# Shaping a nanobody against a helical bacterial target

A tyrosine projects from a helix in the middle of the site on our target, a cytoplasmic protein from Paraburkholderia lacunae (the sequence may be a single domain). Around it lie hydrophobic and charged helical residues and a neighboring loop. The binder is a 122-residue nanobody.

Target sequence: MIEDRDLALEVSNRMLKINASIDDSIIFVQQHCSVEEIERFKMAMGEVMYKVFEEALIPIYKKHPDLVPKGQRVSGIND

Starting nanobody: QVQLVESGGGSAQPGGSLRLSCAVSGSISNLVRLGWFRQAPGKQRELVARIFTGSGSINYADSVKGRFTISRDNGWNTVYLQSNSLKPEDSAVYYCNVAQLSETGFLFDLYWGQGTQVTVSS

The predicted pose of the binder on its target:
């Protein structure tokens, strides 16, 4: 996908910040909303975060495996 | 940690059917997407079908639409692939895969089974 490692690193960091911001919104909902609202929102936003992971992060990690965050399990995409 | 065990593979004639199963065990909270992938010799691993736990949204590869059906039990402990109207081109190792939201809340871990062989005679 992105050939240059330094650019790929920057793009991956931007995508991770997007997902972290979505997670912050889940935390806000957890603090203010009903159990049913929390469950529905977390499930919906989990799917959104997965699409960012699948469409942007996985292609970067396939090209640059050293960019995978420490401890994250993404094997099987490049093996 | 999540463990995946596929079963139901084997040999079929063209036009036949196989039902694949994937037993999902271990720490199964926060599973977001479950799916079936396949890999034929000399080819890249490709998506066959996937299902999202939240919306229930399902996607199929164009090559299997109308012939294959993904399903699951109520607890997401088993995912199925009903594979009908089989063709020699469907011969591959079929893998179950899950994506789990990590403990940090925004990273994903991918887990794969060991695979089950499907062979459709030519």
């Amino acid at each position: 996908m992105i050939e240059d490692r330094d650019l790929a690193l920057e793009v991956s960091n931007r995508m991770l910040k997007i997902n972290a911001s979505i997670d912050d919104s889940i935390i806000f909902v957890q603090q203010h909303c009903s159990v049913e609202e929390i469950e529905r929102f977390k499930m919906a936003m989990g799917e959104v975060m997965y699409k960012v992971f699948e469409e942007a992060l996985i292609p970067i990690y396939k090209k640059h495996p050293d960019l995978v965050p420490k401890g994250q399990r993404v094997s099987g995409i490049n093996d | 940690q999540v463990q995946l065990v596929e079963s139901g593979g084997g040999s079929a004639q063209p036009g036949g059917s196989l039902r694949l199963s994937c037993a999902v065990s271990g720490s199964i909270s926060n599973l977001v997407r479950l799916g079936w992938f396949r890999q034929a010799p000399g080819k890249q691993r490709e998506l066959v079908a996937r299902i999202f736990t939240g919306s229930g949204s399902i996607n199929y590869a164009d090559s299997v639409k109308g012939r294959f059906t993904i399903s699951r039990d109520n607890g997401w402990n088993t995912v199925y692939l009903q594979s009908n109207s089989l063709k020699p081109e469907d011969s591959a190792v079929y893998y179950c895969n899950v994506a789990q939201l990590s403990e940090t809340g925004f990273l994903f871990d991918l887990y794969w089974g060991q695979g089950t062989q499907v062979t459709v005679s030519s």

All structures here are predicted, and each effect comes from comparing computed interfaces rather than from measurement. Numbering is sequential along each chain, not by an antibody scheme.

That tyrosine is the target's Tyr50, and all three binding loops of the nanobody, CDR1 to CDR3, reach it. Mutations are always in the binder. Each variant is made from and compared with the current lead, initially the starting nanobody.

## 1. What comes of phenylalanine 52 to isoleucine with aspartate 109 to asparagine?

The pair is computed to be unfavorable. In the lead, Phe52 of CDR2 rests against the target's Glu47 and Tyr50, while Asp109 of CDR3 hydrogen-bonds to the backbone of target Arg73. The variant has no reliable pose, and either the lost ring or the lost charge could be responsible.

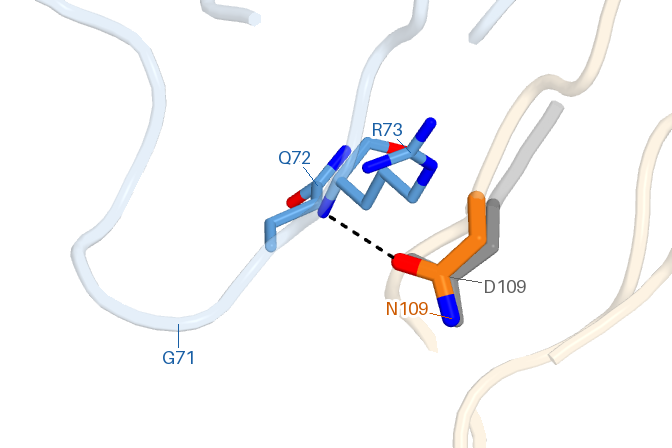
Aspartate 109 to asparagine near target Gly71, Gln72 and Arg73, with the old side chain gray, the new one orange and target residues blue. Each close-up shows one of several predicted models, with close polar atoms joined by dashes; the text follows the consensus of the predictions, so the two can differ.

## 2. How does alanine 99 to phenylalanine fare with phenylalanine 108 to proline?

This variant is expected to reduce affinity sharply. Both positions are in CDR3: Ala99 touches target Tyr50, and Phe108 lies against target Met49, Tyr50 and Phe53 while its backbone hydrogen-bonds to Gln72. Proline removes the aromatic ring and constrains the backbone, but no trustworthy pose emerges and the two effects cannot be separated.

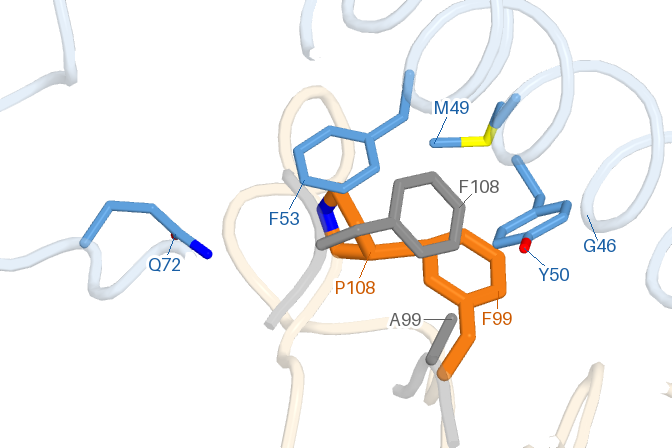
Phenylalanine 108 to proline and alanine 99 to phenylalanine beside target Met49, Tyr50 and Phe53.

## 3. What does leucine 110 to glutamine do?

The mutation is computed to be strongly unfavorable. Leu110 of CDR3 nestles against the target's Phe53, Val74 and Ile77, and its backbone hydrogen-bonds with Arg73. A polar amide probably suits that greasy patch poorly, and the model can no longer place the binder with confidence.

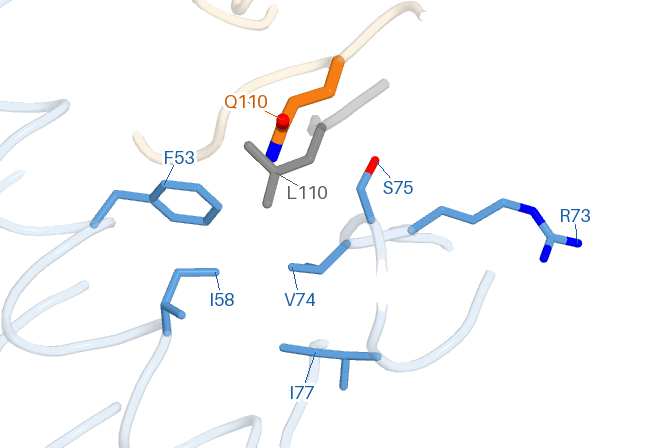
Leucine 110 to glutamine among target Phe53, Arg73, Val74 and Ile77.

## 4. What about arginine 50 to tyrosine with leucine 110 to isoleucine?

Together they are expected to reduce affinity, and the pose becomes uncertain. The binder's Arg50, in CDR2, forms a salt bridge with target Glu54, though it also sits near the like-charged Lys51. Tyrosine gives up both the attraction and the repulsion, while isoleucine reshapes a hydrophobic contact at 110. Either change could matter.

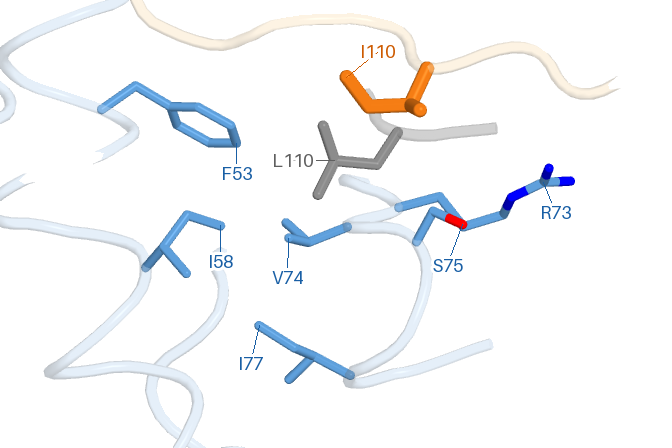
Leucine 110 to isoleucine near target Phe53, Val74 and Ile77.

## 5. How does tyrosine 111 to asparagine compare?

It is computed to be unfavorable. Tyr111 of CDR3 leans on the target's Arg73, and aromatic rings make good partners for arginine. The small asparagine presumably offers less surface, although the variant yields no dependable pose to confirm this.

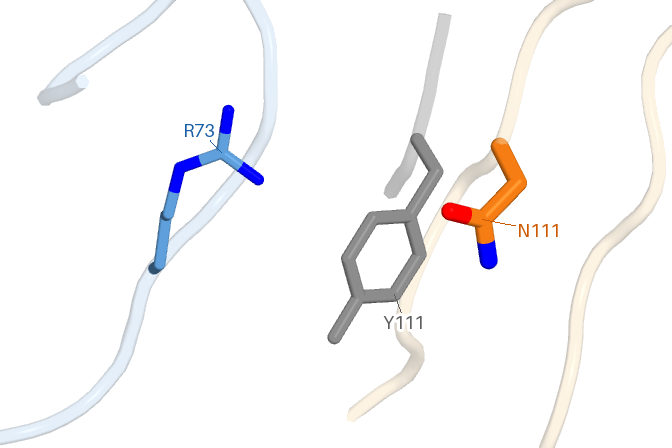
Tyrosine 111 to asparagine beside target Arg73.

## 6. What follows from leucine 110 to alanine?

A large reduction in affinity is expected, with no settled pose. Alanine is nonpolar but probably too short to reach the target's Phe53, Val74 and Ile77. Taken with the glutamine variant, this suggests that the starting arrangement relies on leucine filling that patch.

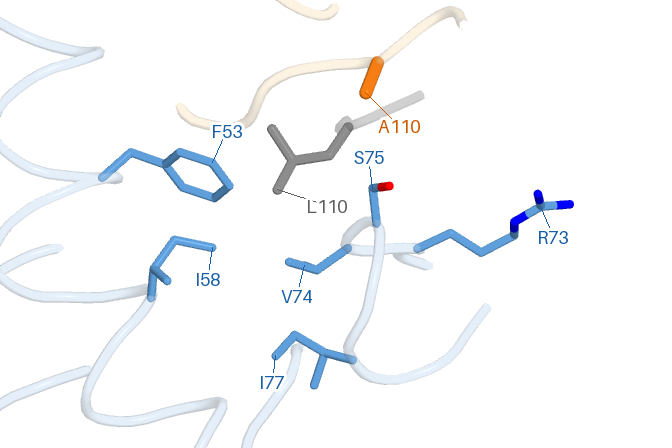
Leucine 110 to alanine facing target Phe53, Val74 and Ile77.

## 7. What is the effect of glycine 54 to methionine?

The change is computed to be unfavorable. Gly54 of CDR2 only grazes the target's Met43, and the variant's placement is too uncertain to reveal new contacts. Methionine may crowd the helix, or the loop may need glycine's flexibility.

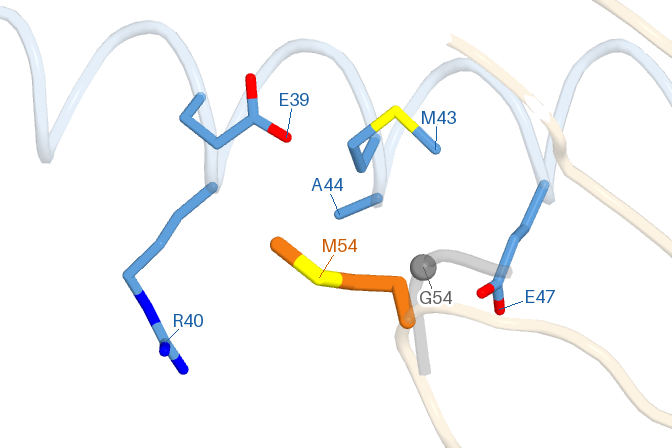
Glycine 54 to methionine near target Arg40, Met43 and Glu47.

## 8. How does phenylalanine 52 to serine turn out?

This mutation is expected to reduce affinity and leaves the pose in doubt. Serine is small and polar, and probably cannot replace the broad surface that Phe52 lays over the target's Glu47 and Tyr50.

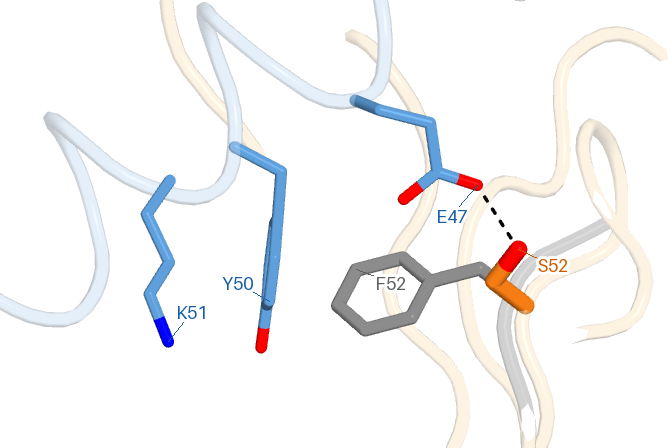
Phenylalanine 52 to serine beside target Glu47, Tyr50 and Lys51.

## 9. What happens with phenylalanine 108 to arginine and leucine 110 to isoleucine?

The combination is computed to be highly unfavorable, with no credible pose. Arginine brings a charge where Phe108 meets the target's Met49, Tyr50 and Phe53, a plausible mismatch. Isoleucine also alters the neighboring hydrophobic contact, so the cost belongs to the pair.

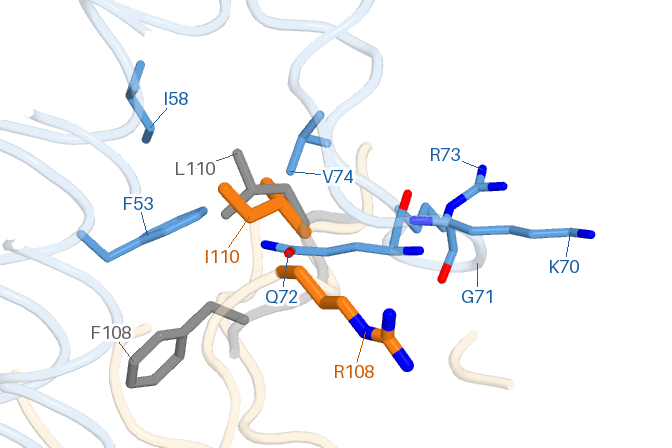
Phenylalanine 108 to arginine and leucine 110 to isoleucine, laid onto the earlier design's pose near target Phe53, Gln72 and Val74.

## 10. Where does isoleucine 28 to leucine with phenylalanine 106 to tyrosine lead?

The pair is computed to be roughly neutral, so the current lead stays. Position 28 in CDR1 makes no consistent target contact with either residue. In CDR3, Tyr106 keeps the packing of Phe106 on target Asn19 and Ala20, extends it to Leu16 and adds a backbone hydrogen bond to Asn19.

Elsewhere, binder Asn30 gains a hydrogen bond to target Lys42, while framework Trp112 loses one to the backbone of target Ser75. The gains and the loss may offset each other.

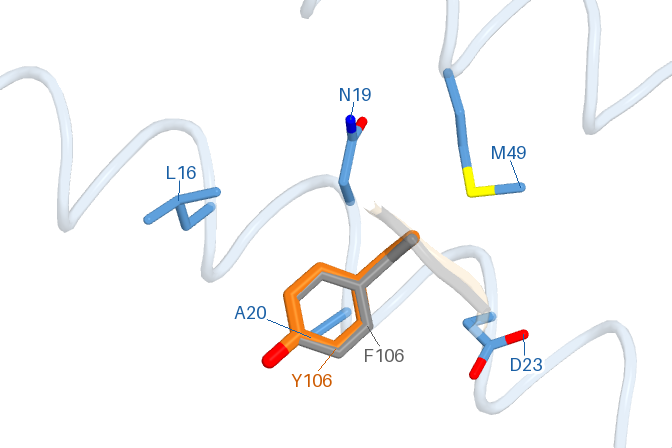
Phenylalanine 106 to tyrosine beside target Leu16, Asn19 and Ala20.

## 11. What does serine 55 to asparagine bring?

It is expected to reduce affinity. Ser55 of CDR2 hydrogen-bonds to the target's Glu47. Asparagine can also donate a hydrogen bond, but its longer reach may spoil the geometry; without a reliable pose, that remains an inference.

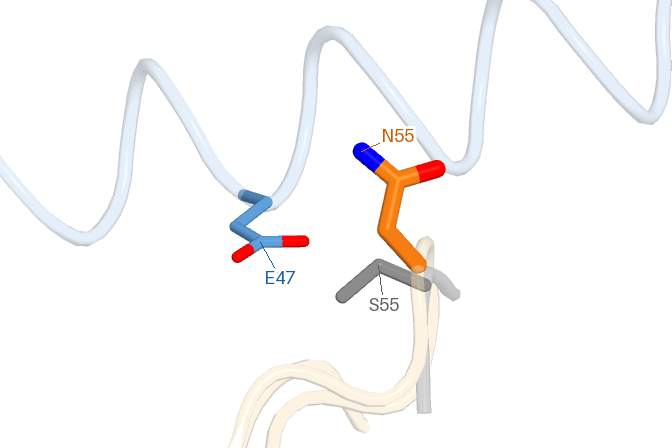
Serine 55 to asparagine next to target Glu47.

## 12. How do valine 32 to leucine and leucine 110 to arginine fare together?

The variant is computed to be unfavorable and has no convincing pose. Val32 of CDR1 sits against target Tyr50, where leucine may be too bulky. Arginine at 110 brings positive charge toward a hydrophobic patch and the target's Arg73. Neither mutation is tested alone.

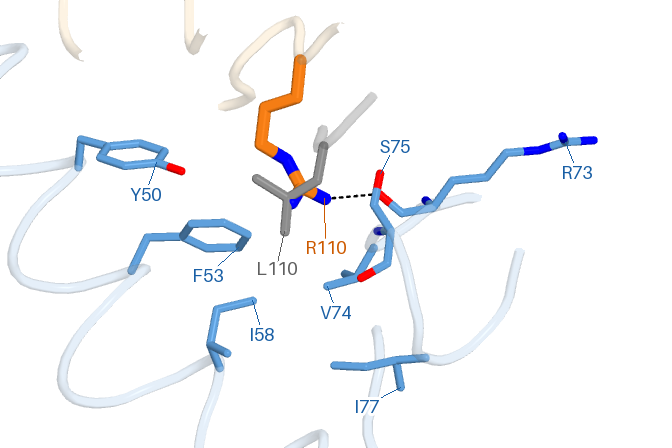
Leucine 110 to arginine near target Phe53, Arg73 and Val74.

## 13. What comes of alanine 99 to isoleucine?

This mutation is expected to enhance affinity greatly, and the variant becomes the current lead. Ile99 contacts target Tyr50 as alanine does, but its larger branched side chain probably fills the space more completely.

The surrounding interface shifts too. Binder Asn30 now packs against and hydrogen-bonds to target Lys42, and binder Val32 reaches target Gly46. Binder Arg33 stops packing on Tyr50, Asp109 lets go of target Arg73, and Leu110 now only brushes the target's loop. The grip appears to move toward the helix.

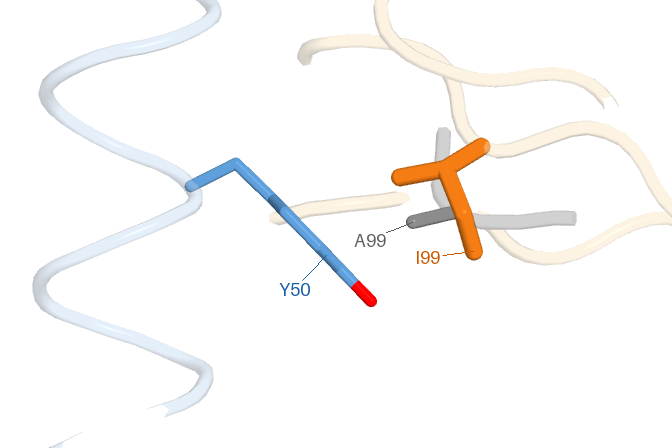
Alanine 99 to isoleucine against target Tyr50.

## 14. What about leucine 101 to phenylalanine with phenylalanine 106 to tyrosine?

A steep reduction in affinity is expected, and the pose is unresolved. In the current lead, Leu101 of CDR3 lightly touches target Met49, and Phe106 rests on target Asn19 and Ala20. Tyr106 is tolerated in variant 10, so suspicion falls on a crowded ring at 101, though that comparison involves an earlier lead.

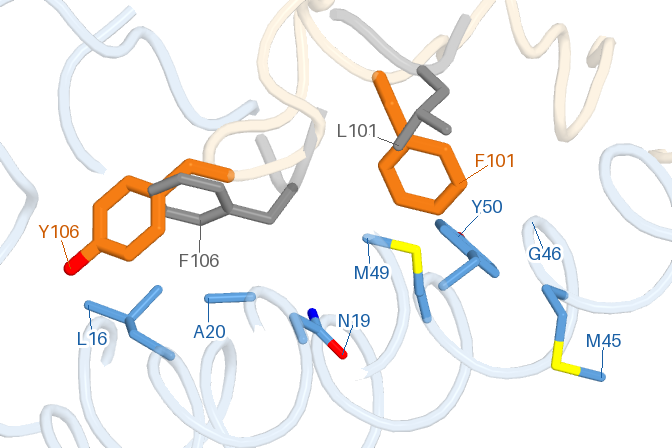
Leucine 101 to phenylalanine and phenylalanine 106 to tyrosine near target Asn19, Ala20 and Met49.

## 15. What is the effect of threonine 53 to serine with leucine 110 to glutamate?

The pair is computed to be favorable, and both mutations join Ile99 in the current lead. Binder position 53, in CDR2, skims target Met43 before and after. Leu110 makes only glancing contact with target Gln72, Arg73 and Ser75, whereas Glu110 hydrogen-bonds to Ser75.

That bond may explain the gain, although neither mutation is isolated. Earlier substitutions at 110 disturb a hydrophobic contact. With Ile99 present, the position faces polar loop residues, which plausibly suit a carboxylate.

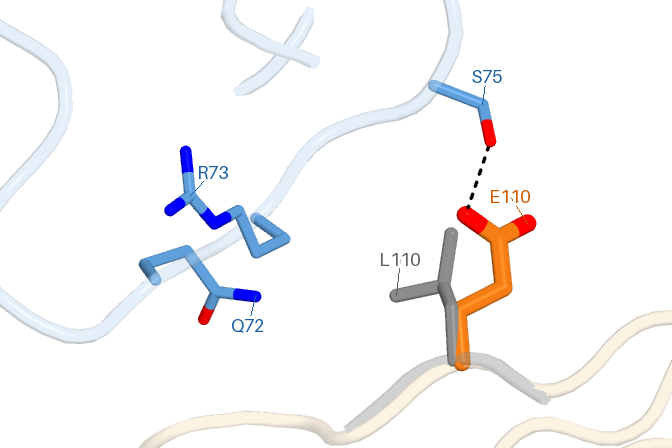
Leucine 110 to glutamate beside target Gln72, Arg73 and Ser75.

## 16. How does leucine 107 to lysine compare?

It is expected to reduce affinity. Lys107 in CDR3 keeps leucine's packing on target Gln72 and adds a hydrogen bond to the backbone of target Lys70, while binder Phe106 gains contact with target Asp23. These contacts do not explain the decline, though positive charge near Lys70 could contribute.

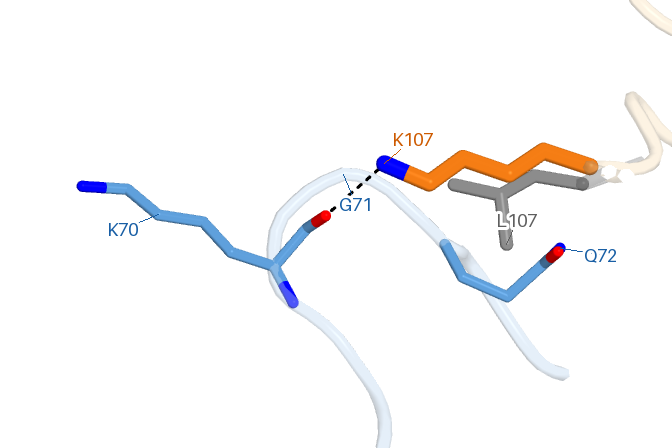
Leucine 107 to lysine near target Lys70, Gly71 and Gln72.

## 17. What follows from threonine 104 to valine with phenylalanine 108 to threonine?

The pair is computed to be very unfavorable, with no dependable pose. Thr104 of CDR3 has only slight contact with target Asp23, whereas Phe108 covers target Met49, Tyr50 and Phe53. Losing the ring is the likelier cause, but this variant cannot establish that.

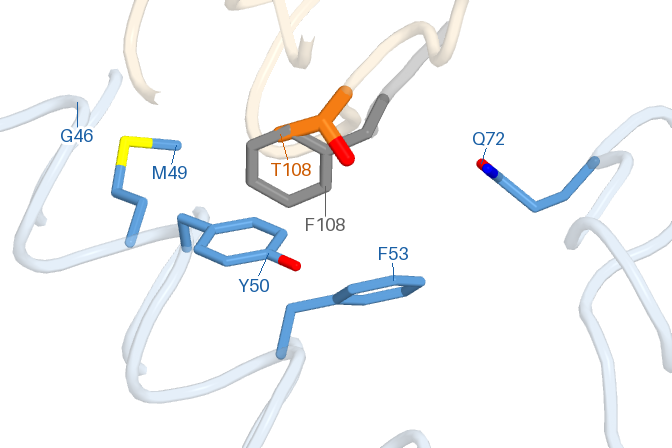
Phenylalanine 108 to threonine facing target Met49, Tyr50 and Phe53.

## 18. What does phenylalanine 108 to arginine do by itself?

It is expected to reduce affinity severely. The binder adopts a different pose, in which Arg108 forms a salt bridge with target Asp23 and lies against target Ile26 and Gly46. The new ion pair apparently cannot make up for leaving the hydrophobic patch that Phe108 occupies.

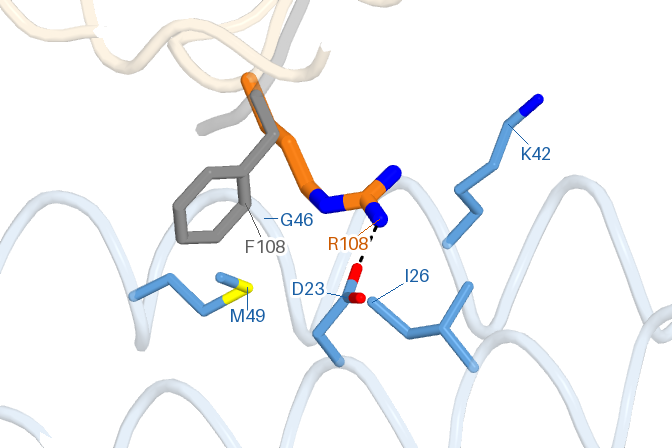
Phenylalanine 108 to arginine, with the old binder laid onto the new pose near target Asp23, Ile26 and Gly46.

## 19. How does phenylalanine 108 to leucine turn out?

The mutation is computed to be strongly unfavorable, and the binder cannot be placed reliably. Leucine keeps the hydrophobic character but lacks the broad, flat ring. The target's Met49, Tyr50 and Phe53 therefore seem to require size and aromatic shape as well.

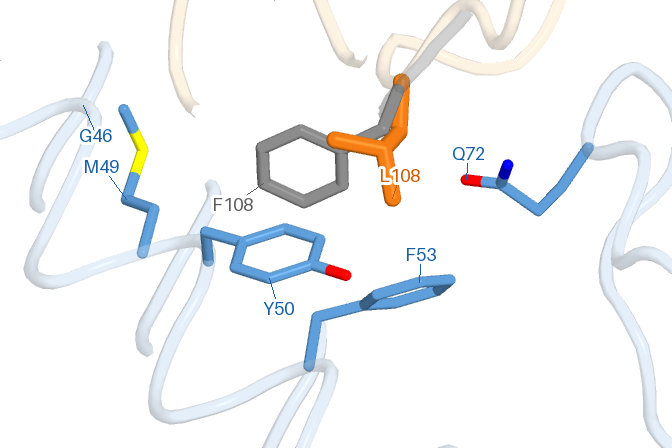
Phenylalanine 108 to leucine, laid onto the earlier design's pose beside target Met49, Tyr50 and Phe53.

## What this target wants from a binder

The best design is variant 15, which carries threonine 53 to serine, alanine 99 to isoleucine and leucine 110 to glutamate. Its interface is confidently predicted, and its expected affinity is far above that of the starting nanobody.

Final nanobody: QVQLVESGGGSAQPGGSLRLSCAVSGSISNLVRLGWFRQAPGKQRELVARIFSGSGSINYADSVKGRFTISRDNGWNTVYLQSNSLKPEDSAVYYCNVIQLSETGFLFDEYWGQGTQVTVSS

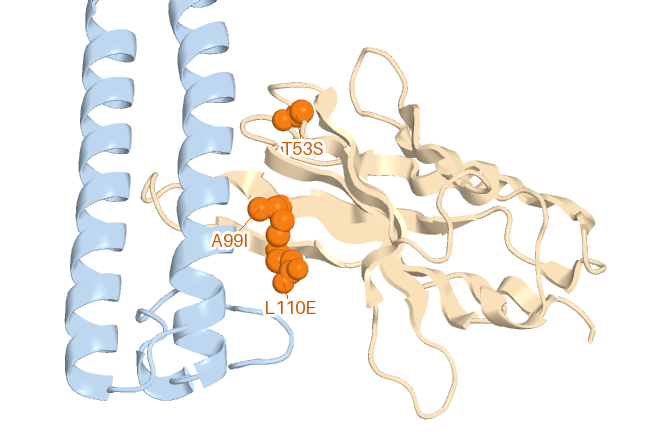
The whole final complex, with the target pale blue, the binder pale orange and side chains that differ from the start as orange spheres.

The predictions favor close nonpolar packing around the target's Tyr50. On the binder, that means an aromatic ring at 108 that also meets target Met49 and Phe53, a branched hydrophobic residue at 99, and phenylalanine at 52. Binder Val32 and the hydrogen-bonding Arg33 complete the ring of contacts, while Leu101 and Phe106 extend the packing to target Met49, Asn19 and Ala20.

Around this core, the modelled interface is polar. Binder Asn30 pairs with target Lys42, Ser55 with target Glu47, Arg50 with target Glu54, and both Glu110 and Trp112 with target Ser75. The preference at 110 appears to depend on the pose: leucine where it meets the hydrophobic patch, glutamate where it faces the polar loop.

The predictions argue most strongly against replacing the binder's Phe108. They also disfavor serine at 52, methionine at 54, asparagine at 55, lysine at 107 and, in the starting pose, asparagine at 111. An added hydrogen bond or salt bridge is not enough by itself, so the favored designs preserve the packing on the target's Tyr50 and fit polar contacts around it.